User: The target is Group-specific protein from Bacillus.

Target sequence: MNNNILDIKIDEQKIEELFLEELRKRLDHIEHRKMFWDMKELCRQTCMSGNSIRENWFYDERFPKFKIDGKWYFSALEVEKFLLM

Starting binder: SSLKKLIKALKKFIKKTEKARKQSKKDLKKLKKKLKNAGGGDAKKIKKQIDDVTDAINIYASMLTKARFYLSVTEQLLAVEEAAADDDDDDD

The predicted pose of the binder on its target:
Amino acid sequence: MNNNILDIKIDEQKIEELFLEELRKRLDHIEHRKMFWDMKELCRQTCMSGNSIRENWFYDERFPKFKIDGKWYFSALEVEKFLLM
Amino acid sequence: SSLKKLIKALKKFIKKTEKARKQSKKDLKKLKKKLKNAGGGDAKKIKKQIDDVTDAINIYASMLTKARFYLSVTEQLLAVEEAAADDDDDDD
Repeated sequence: MNNNILDIKIDEQKIEELFLEELRKRLDHIEHRKMFWDMKELCRQTCMSGNSIRENWFYDERFPKFKIDGKWYFSALEVEKFLLM
Repeated sequence: SSLKKLIKALKKFIKKTEKARKQSKKDLKKLKKKLKNAGGGDAKKIKKQIDDVTDAINIYASMLTKARFYLSVTEQLLAVEEAAADDDDDDD
């Protein structure tokens, strides 16, 4: 009986690093194309306060958020998918 | 492109992790059968093994949720970049 969870955790860390690096390279372009919102833009797009987002969505593990260089970003399309569930 | 390479890596990771979760579910089934036939002190050991495998199954599920989200976002990035390239100059 072999549990490979440690190997998969290492693979997960590598995949996450790759994903965040590709996103970081593209933040300036993506922001002008409205794919990704910062917290201020999330509030504006959903008509909710930051407190309301934290109370209702932010701490749900399914809520689509990323942290890059200490700042939170949100995928517009994935937020829409989340809200339609 | 680098996005295409990342998509391949995410799909590979998802497939590997799905396989690991599926194997852990099979292991759990075997352990539950073993517990039914176990006496005394062996039952305690088997219960701990069941708890450990159950935890692993849940950890894999959490990893898959995150990885599928990363895959979706990466595919969106690729689609946007391919659409921008198509719109950039269509003087064919």

Advisor: All structures and effects on binding described here are computed predictions, not laboratory measurements.

User: Does L3W+F13Y give stronger binding than the starting design, our first parent?

Advisor: No, predicted binding weakens. In the binder's first helix, Trp3 still rests on target Glu22 and Arg26, and Tyr13 keeps target Ile8, Asp11, Glu12 and Ile15. Some second-helix packing disappears, so the added bulk may disturb the fit, but neither swap can be singled out.

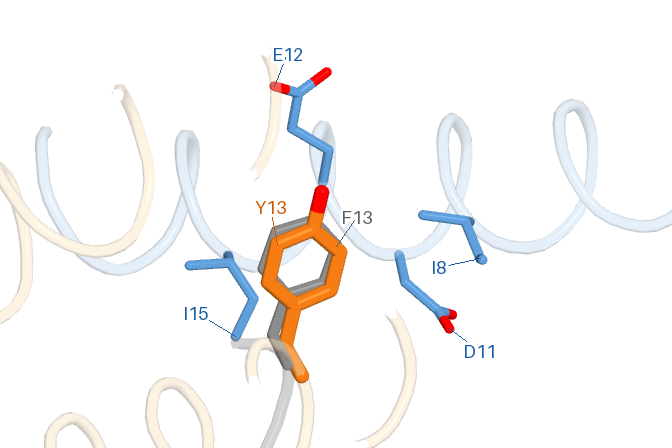
F13Y beside target Ile8, Asp11, Glu12 and Ile15, with the old side chain gray, the new one orange and target residues blue. Each close-up shows one of several predicted models, with close polar atoms joined by dashes; the text counts only contacts that most of the models share.

User: Would L3E+I59L lose grip on the target?

Advisor: No, its predicted grip stays about the same. Binder Glu3 trades packing on target Glu22 for a salt bridge to target Arg26, while Leu59, in the binder's second helix, mostly withdraws from target Ile5. Gains and losses may cancel.

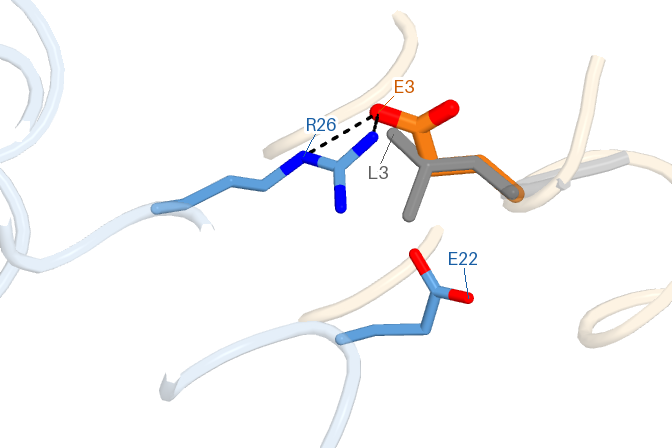
L3E with target Glu22 and Arg26.

User: With A67N, does the binder hold on any differently?

Advisor: Not really, in the prediction. Binder Ala67 has no lasting contact, whereas Asn67 hydrogen-bonds to target Glu12. An exposed hydrogen bond often adds little because it replaces bonds to water, which may apply here.

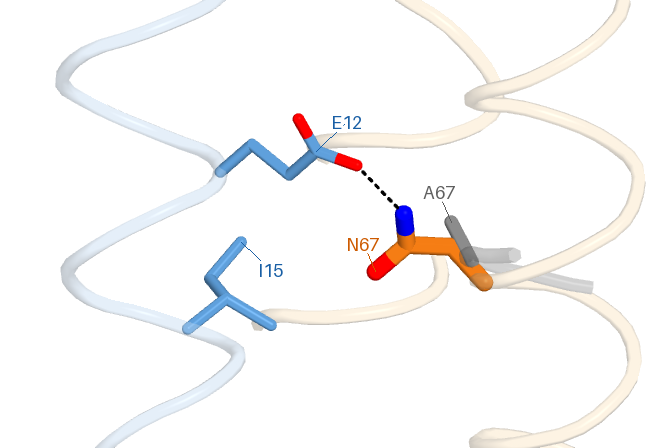
A67N with target Glu12 and Ile15.

User: Does Q76H+V80A strengthen binding?

Advisor: No, predicted binding roughly matches the parent's. Late in the binder's second helix, His76 loses glutamine's hydrogen bond to target Glu78, keeps target Leu77 and adds target Met35. The smaller Ala80 gives up most of valine's packing on target Arg33 and Met35.

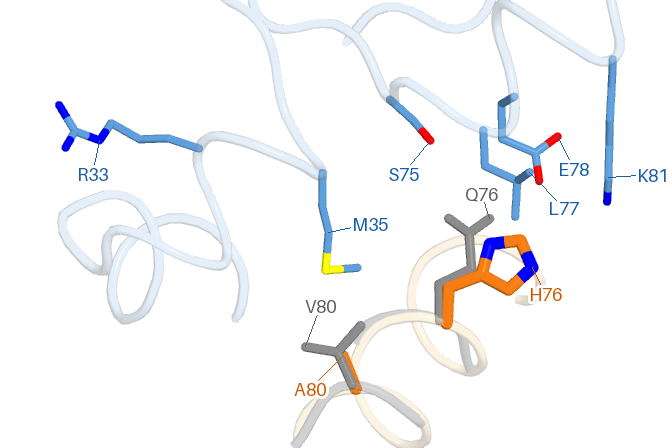
Q76H+V80A with target Arg33, Met35, Ser75, Leu77, Glu78 and Lys81.

User: Would L10Y loosen the grip?

Advisor: No, the modelled grip is much the same. Binder Tyr10 keeps leucine's contact with target Ile15 and reaches target Phe19. Binder Tyr70 loses its hydrogen bond to target Glu16, however, possibly offsetting the extra aromatic packing.

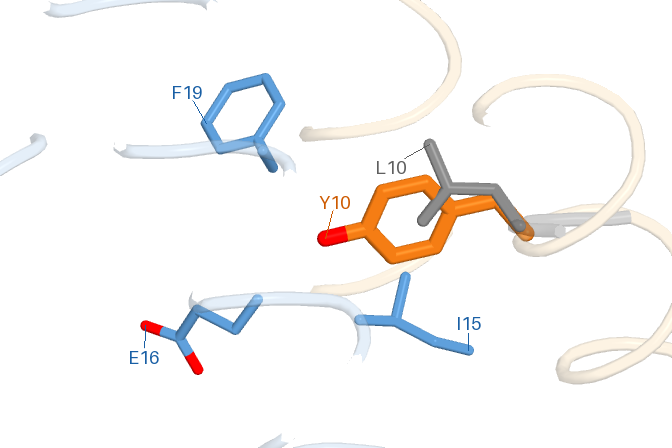
L10Y with target Ile15, Glu16 and Phe19.

User: Does L3F+A9L change the binder's hold?

Advisor: No real change is predicted. Binder Phe3 lies against target Glu22 and Arg26 as leucine does. Position 9 only grazes target Ile15, and as leucine also Leu18, so the larger side chains apparently add little useful packing.

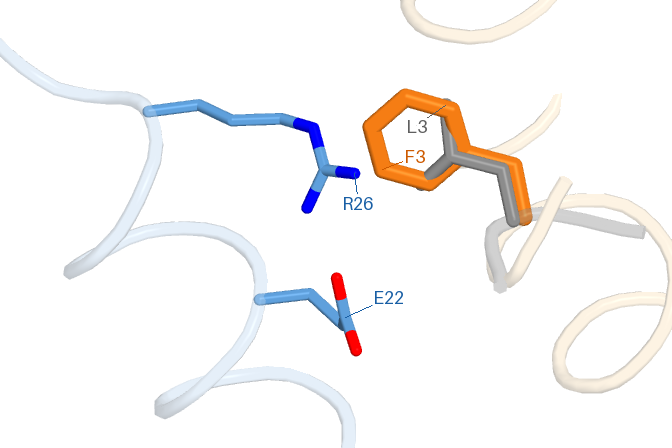
L3F with target Glu22 and Arg26.

User: Does V53Y bind more strongly than the parent?

Advisor: No, computed binding is about equal. Neither valine nor tyrosine at this second-helix position makes a lasting contact with the target.

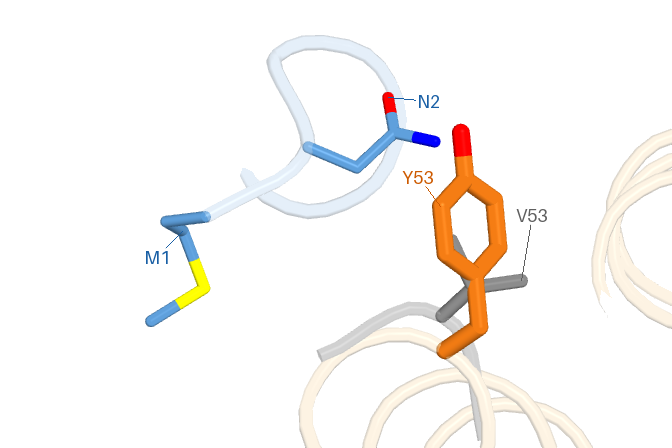
V53Y with target Met1 and Asn2.

User: If I59G+F69S were made, would it lose grip?

Advisor: No, its expected grip stays about level. Binder Gly59 lets go of target Ile5, and Ser69 only brushes target Pro64, Phe66 and Glu78, where phenylalanine packs. This suggests that neither original side chain contributes much overall.

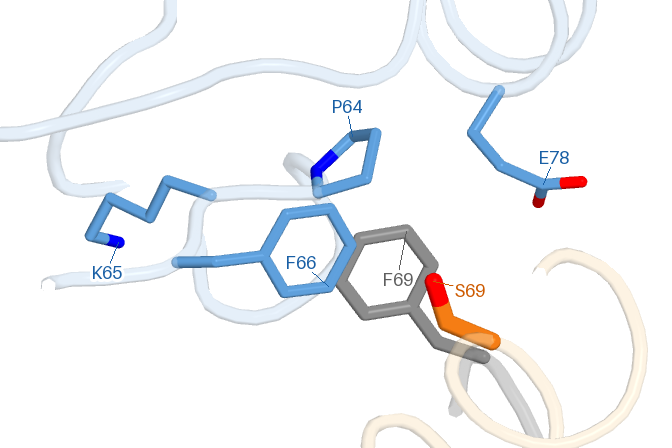
F69S with target Pro64, Lys65, Phe66 and Glu78.

User: With Y70R+V80I, is the hold any different?

Advisor: Not appreciably, as modelled. Binder Arg70 replaces tyrosine's hydrogen bond to target Glu16 with a salt bridge, keeping target Phe19 but losing Phe66, perhaps an even trade. Binder Ile80 covers target Arg33 and Met35 as valine does.

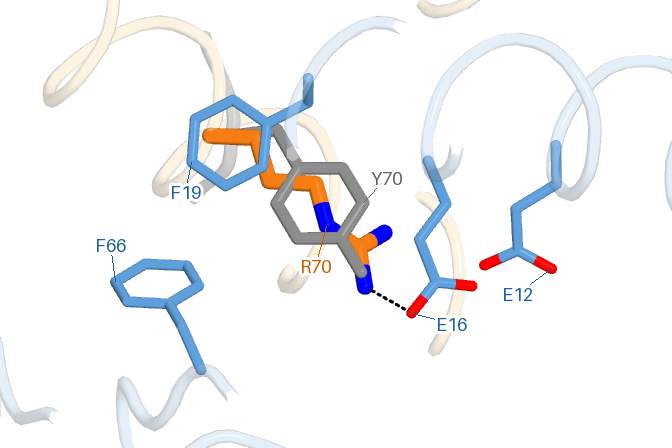
Y70R with target Glu12, Glu16, Phe19 and Phe66.

User: Does L6I+K16M bring stronger binding?

Advisor: No, predicted binding stays near the parent's. Binder Ile6 keeps target Leu18 and Glu22 but loses Phe19, and binder Met16 replaces a salt bridge to target Asp11 with packing. New contact between binder Ala9 and target Ile15 may compensate.

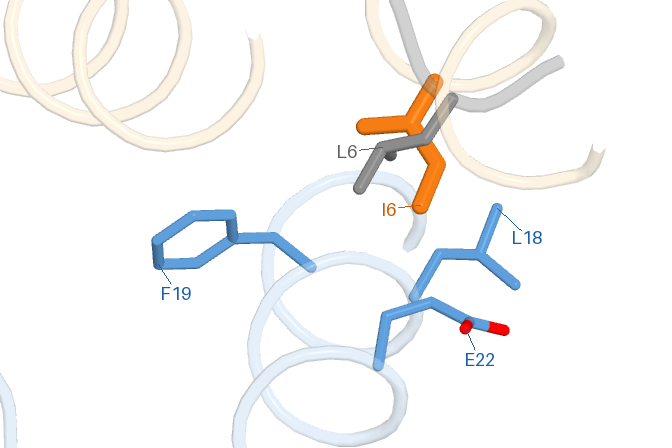
L6I with target Leu18, Phe19 and Glu22.

User: Would F69I lose grip on the target?

Advisor: No, its predicted grip tightens greatly, and it becomes the parent. Binder Ile69 keeps target Pro64 and Phe66 while exchanging target Glu78 for Arg62. Farther along, binder Leu77 and Val80 gain target His32. A compact, branched hydrophobic side chain plausibly seats the helix better than a large ring, while supplying packing that serine cannot.

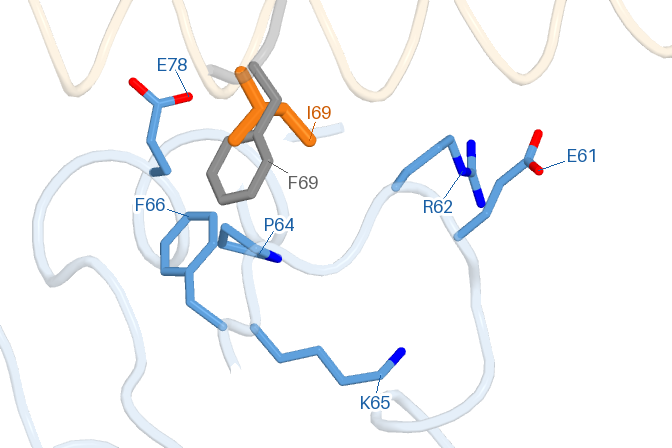
F69I with target Glu61, Arg62, Pro64, Lys65, Phe66 and Glu78.

User: Does I69K+Y70W alter the hold?

Advisor: Yes, the binder is predicted to lose hold. Its Lys69 keeps target Pro64 and Phe66, leaves Arg62 and hydrogen-bonds to the target backbone at Glu61 and Phe63. Its Trp70 adds target Glu12 and Ile15 but loses the hydrogen bond to Glu16. Either a charge on a hydrophobic patch or the larger ring could be responsible.

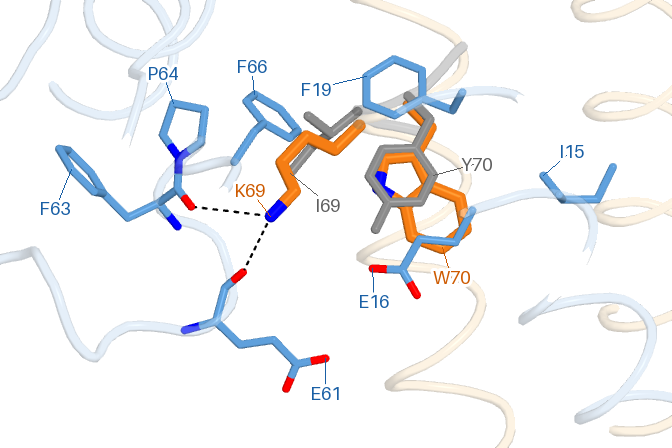
I69K+Y70W with target Ile15, Glu16, Phe19, Glu61, Phe63, Pro64 and Phe66.

User: Does Y60L+E81T bind more strongly than the parent?

Advisor: Yes, stronger binding is predicted, and both swaps join F69I in the new parent. Binder Leu60 covers target Ile5 and Ile8 as tyrosine does, with less bulk. Binder Thr81 drops glutamate's salt bridge to target Arg26 but still hydrogen-bonds to target His32, which gains a backbone hydrogen bond with binder Leu77. Smaller side chains may let the helix settle, though this round cannot divide the credit.

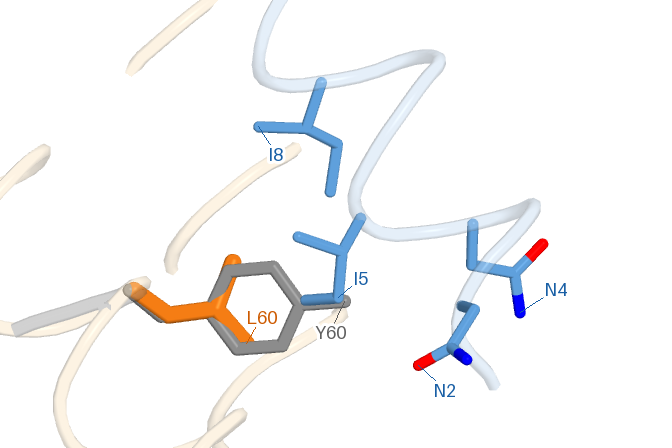
Y60L with target Asn2, Asn4, Ile5 and Ile8.

User: Would Y70N+D86G loosen the grip?

Advisor: No, the computed grip is about unchanged. Binder Asn70 retains only target Phe19, losing Glu16 and Phe66, and binder position 86 has no stable contact either way. Tyrosine's contacts therefore seem dispensable here.

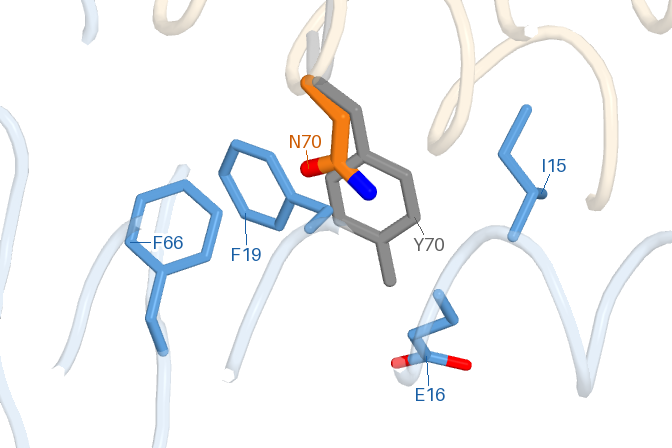
Y70N with target Ile15, Glu16, Phe19 and Phe66.

User: With L77P, does the binder hold on differently?

Advisor: Yes, its predicted hold is far weaker. Binder Leu77 nestles among target Arg26, His32, Met35 and Phe36, with a backbone hydrogen bond to His32. Proline loses all of this, and the binder shifts on the target. It probably both empties the site and distorts the helix, since it lacks a backbone amide hydrogen.

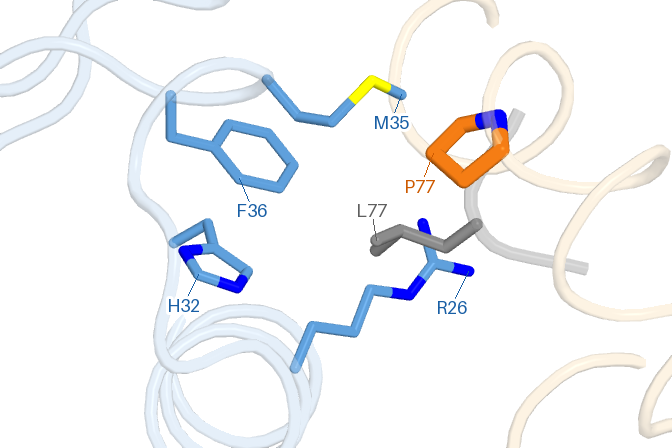
L77P with target Arg26, His32, Met35 and Phe36.

User: Does D27W+L77P strengthen binding over the parent?

Advisor: No, predicted binding weakens greatly. The parent's Asp27 only skims target Met1, and the variant cannot be placed reliably, so its contacts are unknown. Proline alone already causes a large loss, and tryptophan does not rescue it.

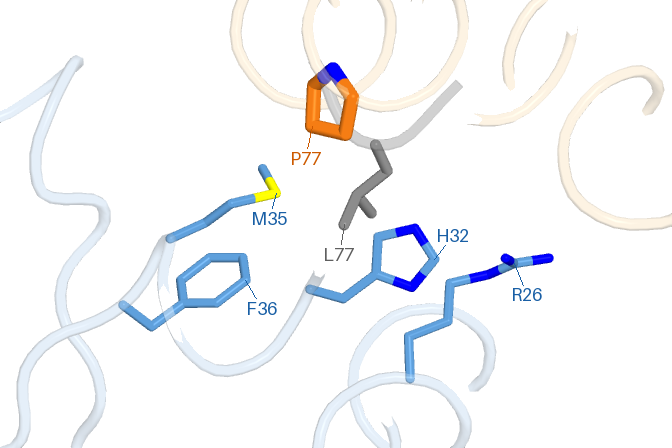
L77P, overlaid on the parent's pose, with target Arg26, His32, Met35 and Phe36.

User: Would L3Y+A20L lose grip?

Advisor: Yes, its modelled grip loosens sharply. Binder Tyr3 keeps target Glu22 and Arg26, adding a hydrogen bond to the latter. Binder Leu20, like alanine, scarcely reaches target Ile8, but binder Thr17 loses its packing there. Crowding near position 20 is possible, though the contacts do not explain so large a drop.

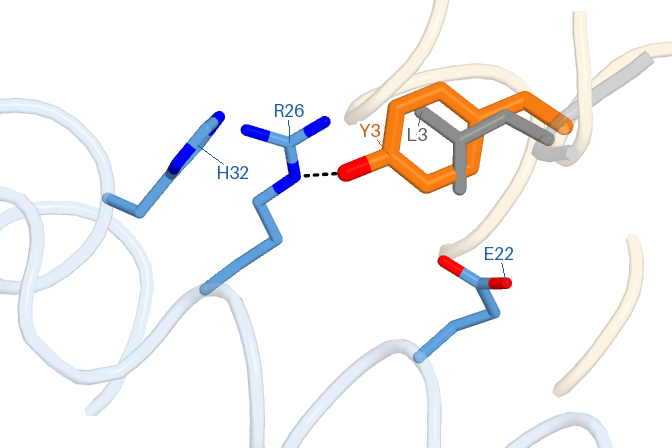
L3Y with target Glu22, Arg26 and His32.

User: Does Q76Y change the hold?

Advisor: Yes, the predicted hold weakens. Binder Tyr76 keeps target Leu77, loses the hydrogen bond to target Glu78 and spreads onto target Met35 and Phe36. Meanwhile the binder's own Leu77 loses target His32 and Met35. The earlier histidine variant tolerates losing that hydrogen bond, so displacing the neighbouring leucine seems the likelier cause.

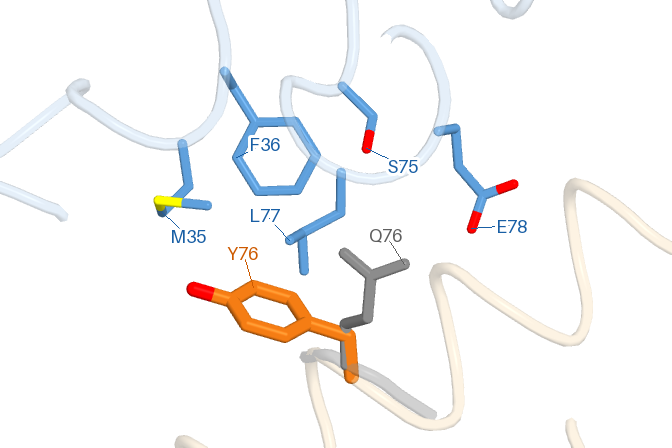
Q76Y with target Met35, Phe36, Ser75, Leu77 and Glu78.

User: Does S2R+M63V give stronger binding?

Advisor: No, expected binding is close to the parent's. Binder Arg2 replaces serine's hydrogen bonds to target Glu22 and Arg26 with a salt bridge to Glu22, but approaches the like-charged target Lys25. Binder Val63 keeps target Glu12 while losing Ile8 and Lys9. These effects may balance.

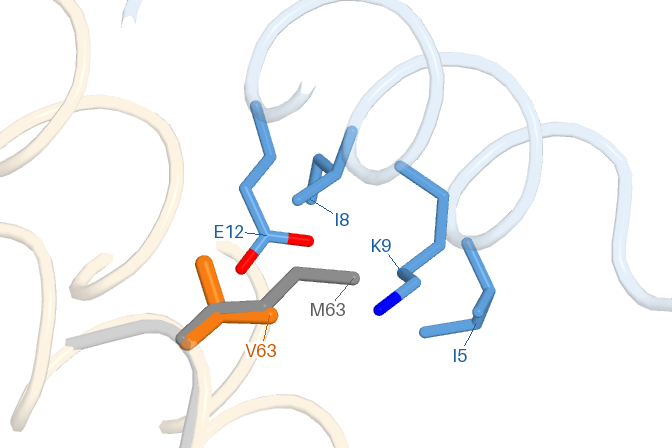
M63V with target Ile5, Ile8, Lys9 and Glu12.

User: Which design comes out best overall?

Advisor: Y60L+F69I+E81T, which is predicted to bind far better than the start, with a confidently modelled interface.

Final sequence: SSLKKLIKALKKFIKKTEKARKQSKKDLKKLKKKLKNAGGGDAKKIKKQIDDVTDAINILASMLTKARIYLSVTEQLLAVTEAAADDDDDDD

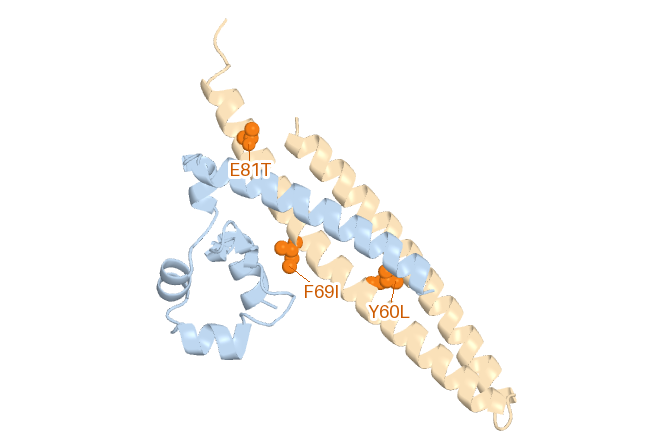
The final complex, with the target pale blue, the binder pale orange and the side chains changed by Y60L+F69I+E81T as orange spheres.

User: What does this target want from a binder?

Advisor: The predictions favor compact hydrophobic side chains along the binder's second helix. The clearest cases are Ile69, against target Arg62, Pro64 and Phe66, and Leu77, against target Arg26, His32, Met35 and Phe36, although proline is the only alternative tried at 77. They also favor, as a pair, aliphatic Leu60 on target Ile5 and Ile8 and small, polar Thr81 at target His32.

The binder's hydrophobic Leu6, Leu10 and Phe13 cover the target helix bearing Ile8, Ile15, Leu18 and Phe19, while binder Val73 meets target Phe19, Phe36 and Phe66. Binder position 70 is permissive, accepting arginine or asparagine in paired swaps.

The predictions argue against proline at binder position 77, tyrosine at 76, and the combinations I69K+Y70W, L3W+F13Y and L3Y+A20L. Extra bulk, hydrogen bonds or salt bridges bring no dependable gain; how well a side chain fits appears to matter more.